User: A helical tryptophan stands out at this site on the ProQ/FinO domain-containing protein from Vitreoscilla filiformis.

The target sequence is MVEAYKTWREYHPLAVGIFPDVRRIATGKGYSVRVAEKLIDMHTKRTKYVQALAQGGQRFRLDGTPDGEVTAEQREAAAQRLARRVEREAQSSNAG

The starting minibinder is SSEEALREAEEERREEIRFIARDLLEFLRKNPDVSEREMVEGFAEMFEIDLDEFVSAVREVRSQ

Predicted complex (target, then binder):
Amino acid sequence: MVEAYKTWREYHPLAVGIFPDVRRIATGKGYSVRVAEKLIDMHTKRTKYVQALAQGGQRFRLDGTPDGEVTAEQREAAAQRLARRVEREAQSSNAG
Amino acid sequence: SSEEALREAEEERREEIRFIARDLLEFLRKNPDVSEREMVEGFAEMFEIDLDEFVSAVREVRSQ
Repeated sequence: MVEAYKTWREYHPLAVGIFPDVRRIATGKGYSVRVAEKLIDMHTKRTKYVQALAQGGQRFRLDGTPDGEVTAEQREAAAQRLARRVEREAQSSNAG
Repeated sequence: SSEEALREAEEERREEIRFIARDLLEFLRKNPDVSEREMVEGFAEMFEIDLDEFVSAVREVRSQ
């Protein structure tokens, strides 16, 4: 069923061309294209998503169909983003 | 036990929903031109969260 959002729900790396898929869903529900853009932006910035990129591997469309892969450069960049987030959080908790 | 495992899984699910709601509210504060209703409905749809449950989570987080 097209309604299954397994890749999104499970935070698997998204296909580079995922925007048209999300746009179709959003506009089919009567929402603006802007909403589709922001859904992707917010989802891809979540720590769980960045963690999935750092693990690497295949990228998937919303229904779980493989489409592309996380490159080594992308995996490393995601790992660096995670390290910076962990360091910032640790520094915030050390306000003693 | 099976009951303890189910309760822990439900607690984790609810915490994830609150985390999503928190991120959404932060985003909406920075982007006042974006419809809150459409974002709440869109996120509930994409994450397969019951809409009433997600609305309640957003309200709860906003009151914190």

How do they meet?

Model: The binder's first two helices face the target. Its Met46 and Phe47 lie against that tryptophan, Trp8, while its Leu24 and Phe43 touch target Met42. All structures and outcomes here are computed, and none has been checked by experiment.

User: Taking the start as the current lead, what does Phe27Leu do in the binder's first helix?

Model: Predicted affinity falls. Phe27 rests against target Lys38, and the smaller leucine may cover that long side chain less well, though the mutant has no reliable pose.

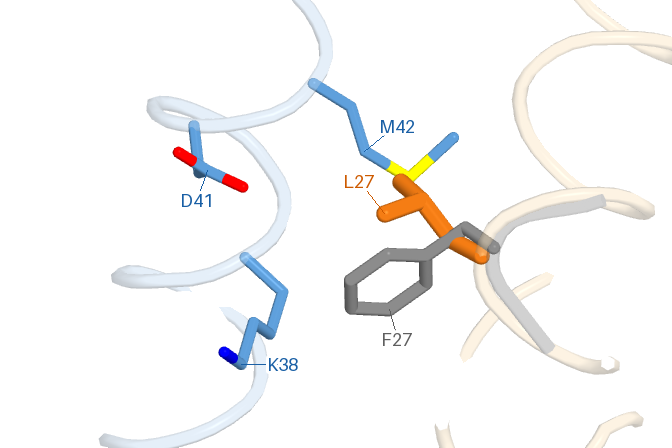
Phe27Leu overlaid on the lead's pose near Lys38 and Met42, with the old side chain gray, the new one orange and target residues blue. Only one of the repeated predictions is pictured each time, with dashes for its possible hydrogen bonds; the text counts only contacts that most of the models share.

User: And Phe43Trp, in the second helix?

Model: It is predicted to be deleterious. Phe43 sits on target Leu39 and Met42. Tryptophan's position is uncertain, but its double ring may be too bulky for this greasy patch.

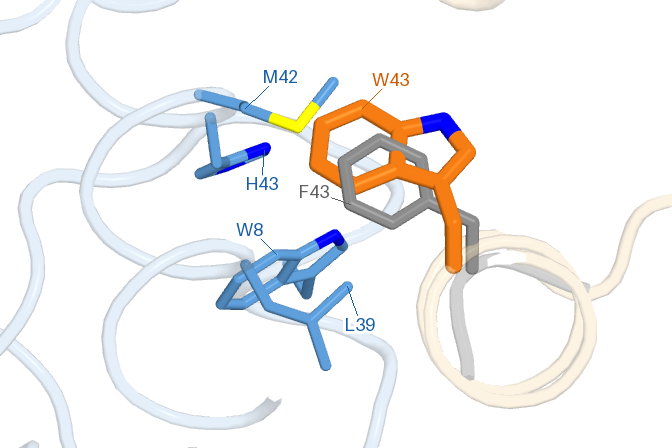
Phe43Trp beside target Leu39 and Met42.

User: What about Phe27Lys?

Model: A predicted loss. No dependable pose emerges, but exchanging the ring for a positive charge beside target Lys38 could turn packing into repulsion.

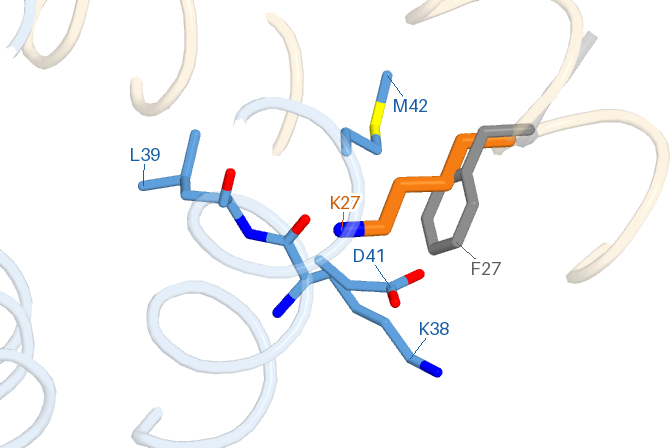
Phe27Lys overlaid on the lead's pose near target Lys38.

User: How does Met39Lys + Glu45Asp fare?

Model: The pair is computed to be unfavorable, with its placement unresolved. In the second helix, Met39 touches target Val35 and Lys38, while Glu45 bonds to target Tyr5 and Lys29. Lysine's charge or aspartate's shorter reach could be responsible.

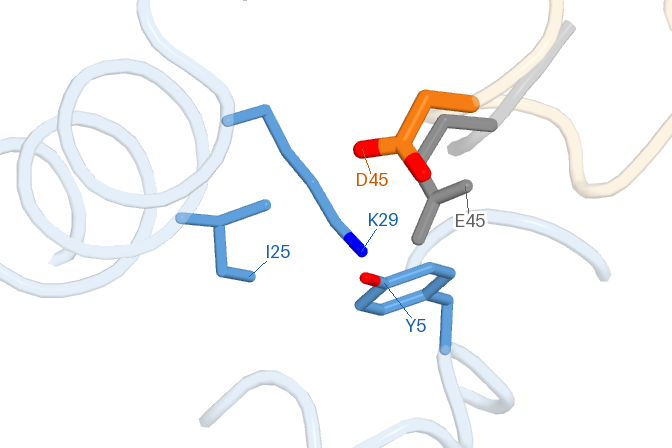
Glu45Asp overlaid on the lead's pose near target Tyr5 and Lys29.

User: Asp23Val + Val34Asp + Phe43Tyr + Glu45Met?

Model: Predicted affinity drops. Asp23 and the loop residue Val34 only graze the target. Tyrosine brings a hydroxyl to the patch at target Leu39, and methionine cannot form a salt bridge with target Lys29. Without a trustworthy pose, the cause stays open.

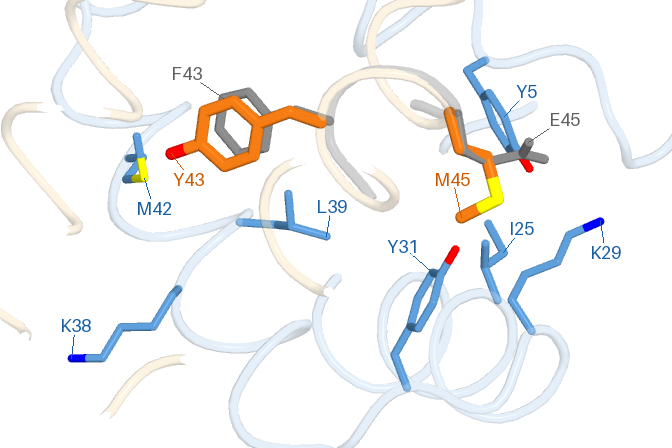
Phe43Tyr and Glu45Met overlaid on the lead's pose near target Leu39 and Lys29.

User: What happens with Phe27Glu?

Model: It is predicted to be deleterious. Glutamate could in principle pair with target Lys38, but no convincing arrangement appears. Losing the ring's nonpolar surface may matter more.

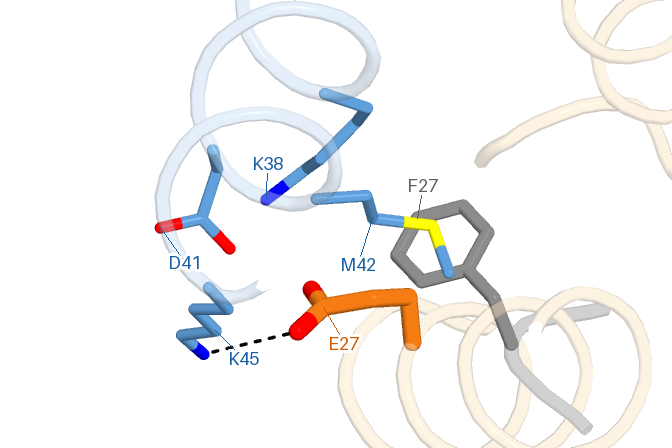
Phe27Glu near target Lys38 and Asp41.

User: And Gly42Leu + Glu48Asp?

Model: Together they are predicted to be neutral. Gly42 skims target Tyr31 and Leu39, and Glu48, in the loop after the second helix, pairs with target Arg9. The mutant's geometry is too uncertain to explain the tie, and the current lead stays.

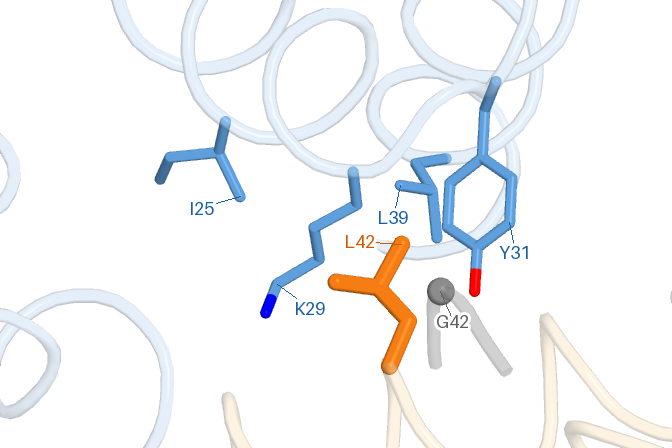
Gly42Leu near target Tyr31 and Leu39.

User: What of Glu16Ile + Asp33Tyr + Met46Lys + Phe47Val?

Model: A predicted loss, with no settled pose. Isoleucine cannot keep Glu16's bonds to target Tyr11, Arg46 and Lys48. The pair covering target Trp8 becomes charged at 46 and smaller at 47, while Asp33 has little contact to lose. No single replacement can be blamed.

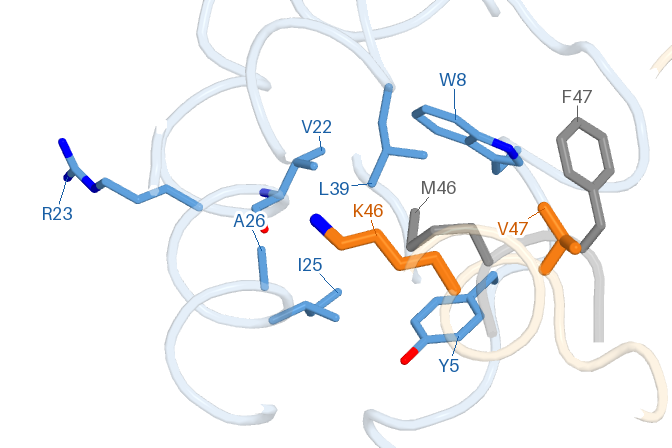
Phe47Val and Met46Lys overlaid on the lead's pose near target Tyr5 and Trp8.

User: What does Glu38Gln do?

Model: Predicted affinity rises sharply. In the second helix, Glu38 merely rests on target Tyr31 and Val35. Glutamine hydrogen-bonds to target Ser32 and the backbone of Gly30 and Ser32, probably because its amide can donate hydrogen bonds, which a carboxylate cannot. Elsewhere, binder Asp23 gains a salt bridge to target Lys45, while binder Met46 loses its packing on Tyr5 and Trp8. This mutant becomes the current lead.

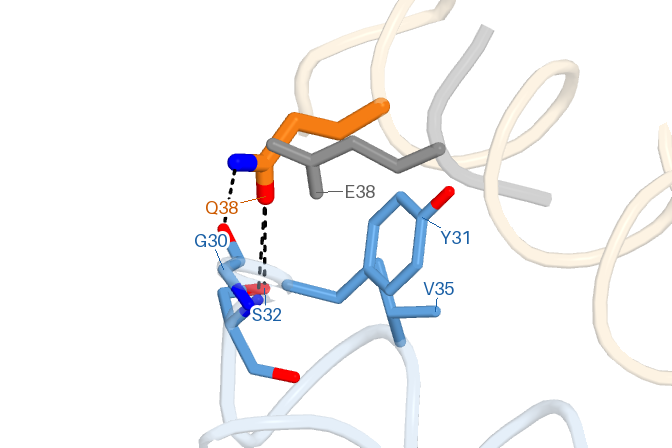
Glu38Gln beside target Gly30, Tyr31 and Ser32.

User: From there, Gln38Arg + Glu45Leu + Phe47Tyr + Glu48Met?

Model: A large predicted loss. The amide at 38 goes, as do the acids that pair with target Lys29 and Arg9, and the ring against target Trp8 gains a hydroxyl. The new contacts cannot be placed, so the contributions remain unclear.

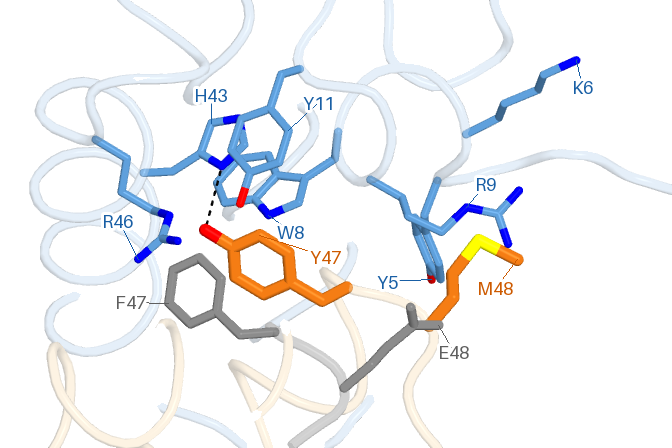
Phe47Tyr and Glu48Met near target Trp8 and Arg9.

User: How about Asp23Trp?

Model: It is computed to be strongly unfavorable. From the first helix, Asp23 forms salt bridges with target Lys38 and Lys45. A bulky neutral ring would forfeit both, a plausible cause, although the pose is unreliable.

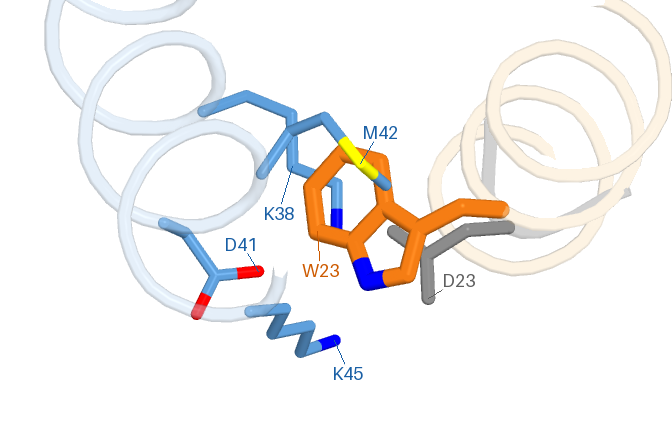
Asp23Trp overlaid on the lead's pose near target Lys38 and Lys45.

User: Glu16Thr + Met46Gln?

Model: Predicted affinity falls steeply, and the binder finds no clear position. Threonine cannot reproduce Glu16's salt bridge with target Arg46. Glutamine puts a polar tip where Met46 nestles against target Ile25, Lys29 and Leu39. Either could hurt.

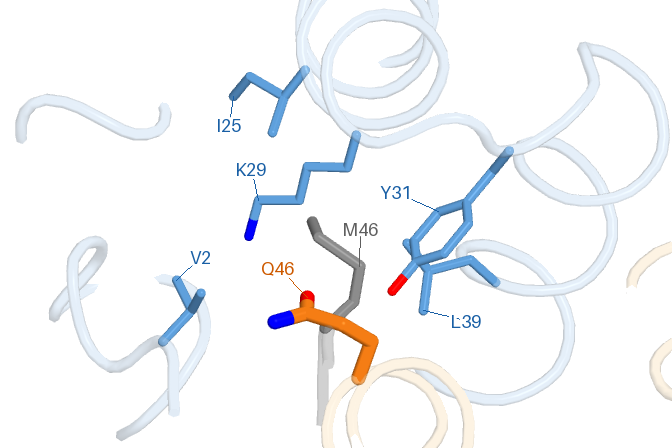
Met46Gln near target Ile25, Lys29 and Leu39.

User: What about Phe19Asp + Gln38Asn + Glu45Asp + Glu48Ala?

Model: The set is predicted to be highly deleterious. Asn38 loses the hydrogen bonds to target Gly30 and Ser32, perhaps being too short. Asp45 keeps a bond to target Tyr31 but drops the Lys29 salt bridge. Ala48 gives up the bridge to target Arg9, and Asp19 the packing on target Met42.

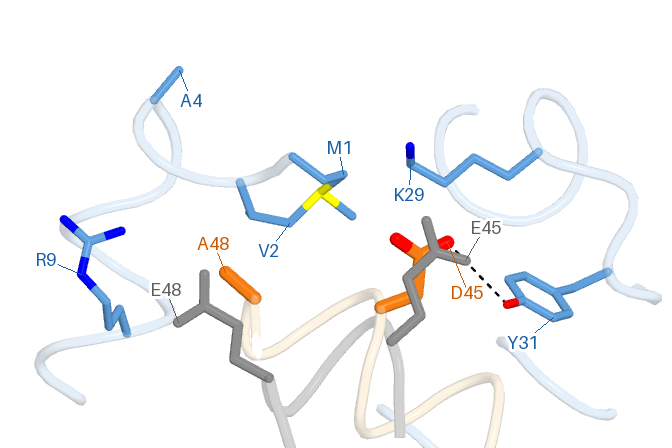
Glu45Asp and Glu48Ala near target Lys29, Tyr31 and Arg9.

User: And Glu41Gln + Glu45Ser?

Model: A large predicted loss, without a firm pose. Glu41 bonds to target Tyr31 through a backbone hydrogen bond, which glutamine might preserve. Serine offers neither Glu45's charge nor its length against target Lys29, making it the likelier, though unproven, cause.

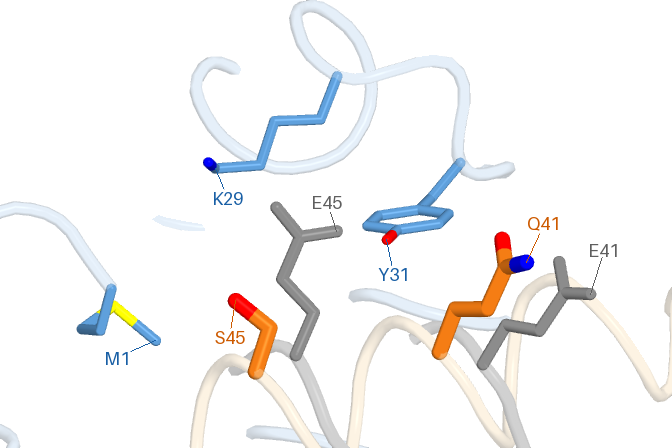
Glu45Ser and Glu41Gln near target Lys29 and Tyr31.

User: How does Phe19Asp + Phe27Leu + Glu45Leu + Phe47Tyr fare?

Model: It is predicted to be beneficial, and becomes the current lead. Tyr47 stays on target Trp8 and adds a hydrogen bond to His43. Leu45 trades its polar bonds for packing on target Tyr5 and Lys29. Leu27 reaches target Met42 as well as Lys38, while Asp19 hardly touches the target. Binder Glu16 also regains target Tyr11 and Lys48.

Each replacement appears in an earlier losing mutant, Phe27Leu on its own, so context seems to matter and none can take sole credit.

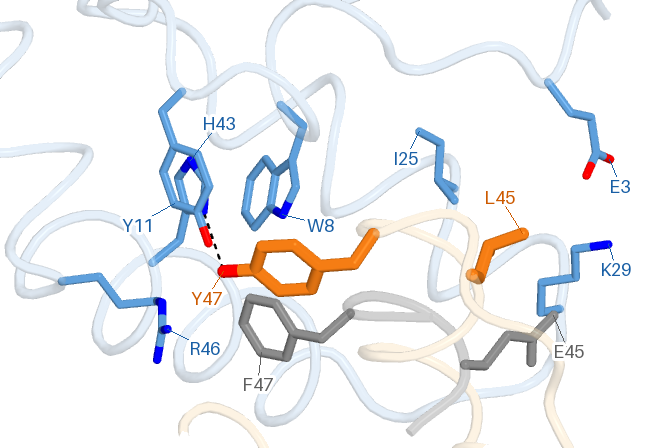
Phe47Tyr and Glu45Leu near target Trp8, His43 and Lys29.

User: What about the reversions Asp19Phe + Leu27Phe + Gln38Glu + Tyr47Phe?

Model: Predicted affinity falls sharply. Positions 19 and 27 keep the same partners, but Glu38 loses the bond to the target's Ser32 backbone and Phe47 the bond to target His43. This fits a role for both hydrogen bonds, though only position 38 has been changed alone.

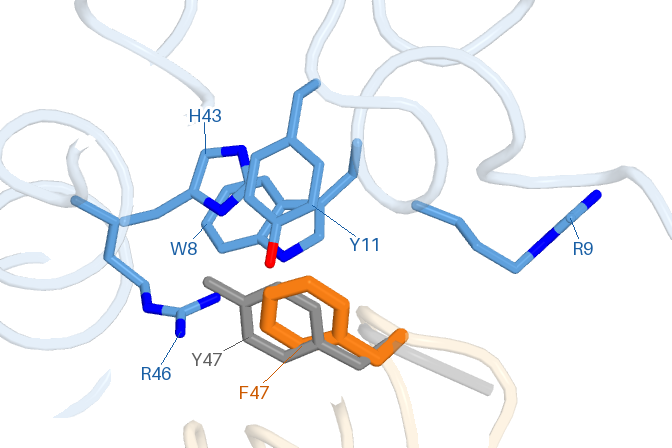
Tyr47Phe beside target Trp8, Tyr11 and His43.

User: And Leu45Tyr?

Model: It is predicted to be neutral, so leucine stays. Tyrosine keeps the packing on target Tyr5 and Lys29, reaches Ile25 and hydrogen-bonds to Tyr5. The extra contacts bring no evident advantage.

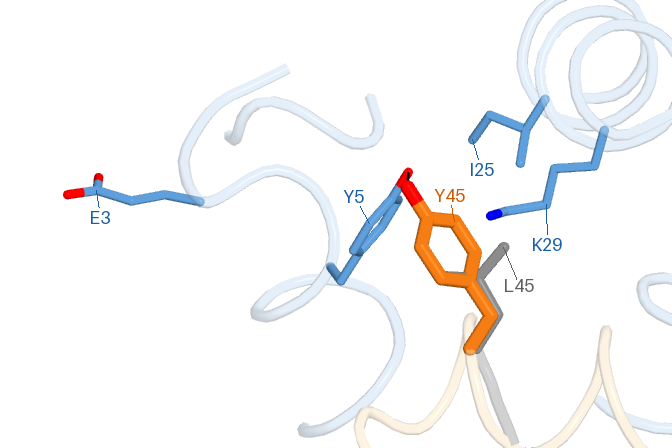
Leu45Tyr near target Tyr5, Ile25 and Lys29.

User: Phe43Leu + Ser63Ala?

Model: A predicted gain, and both pass into the current lead. Leu43 touches target Leu39 and Met42 just as phenylalanine does, and position 63, in the third helix, has no stable target contact. The contacts don't explain the gain. Leucine may fit more comfortably, or alanine may steady its helix.

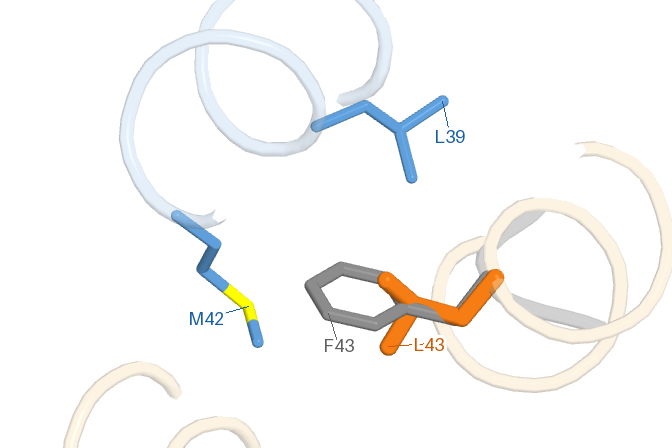
Phe43Leu against target Leu39 and Met42.

User: What does Glu41Lys + Glu48Arg do?

Model: Predicted affinity holds about level, and neither is kept. Lys41 still rests on target Tyr31 but loses the hydrogen bond, and Arg48 swaps a salt bridge for a like charge beside target Arg9. Those bonds therefore seem dispensable here.

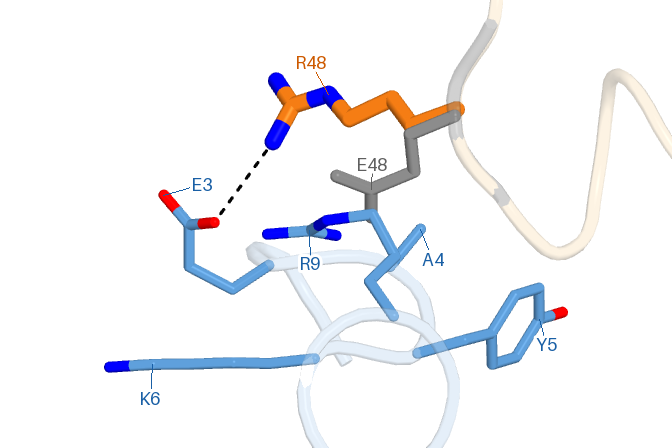
Glu48Arg near target Lys6 and Arg9.

User: Which design is best overall?

Model: The one carrying Phe19Asp + Phe27Leu + Glu38Gln + Phe43Leu + Glu45Leu + Phe47Tyr + Ser63Ala. It is predicted to bind far better than the start, with a confidently modelled interface.

Its sequence is SSEEALREAEEERREEIRDIARDLLELLRKNPDVSERQMVEGLALMYEIDLDEFVSAVREVRAQ

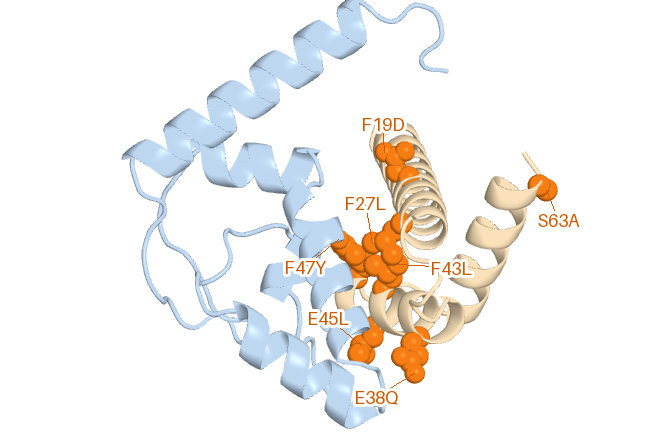
The final complex, target pale blue and binder pale orange, with side chains that differ from the start as orange spheres.

User: So what does this target want from a binder?

Model: Most clearly, the predictions favor glutamine at binder position 38, bonding to the backbone at target Ser32. They also favor nonpolar packing, with Leu27, Met39 and Leu43 along the target helix running through Val35, Lys38, Leu39 and Met42. Around target Trp8, they favor Met46 and Tyr47, whose hydroxyl can reach His43, although support for these positions comes from combined replacements. Position 45 accepts leucine or tyrosine against target Tyr5 and Lys29.

Acids at binder positions 16 and 23 suit target Lys48 and Arg46, while those at 41 and 48 appear more negotiable. The predictions argue against tryptophan at 23 or 43, a charge at 27 and giving up glutamine at 38. More tentatively, they also disfavor short polar side chains at 45 and polar ones at 46.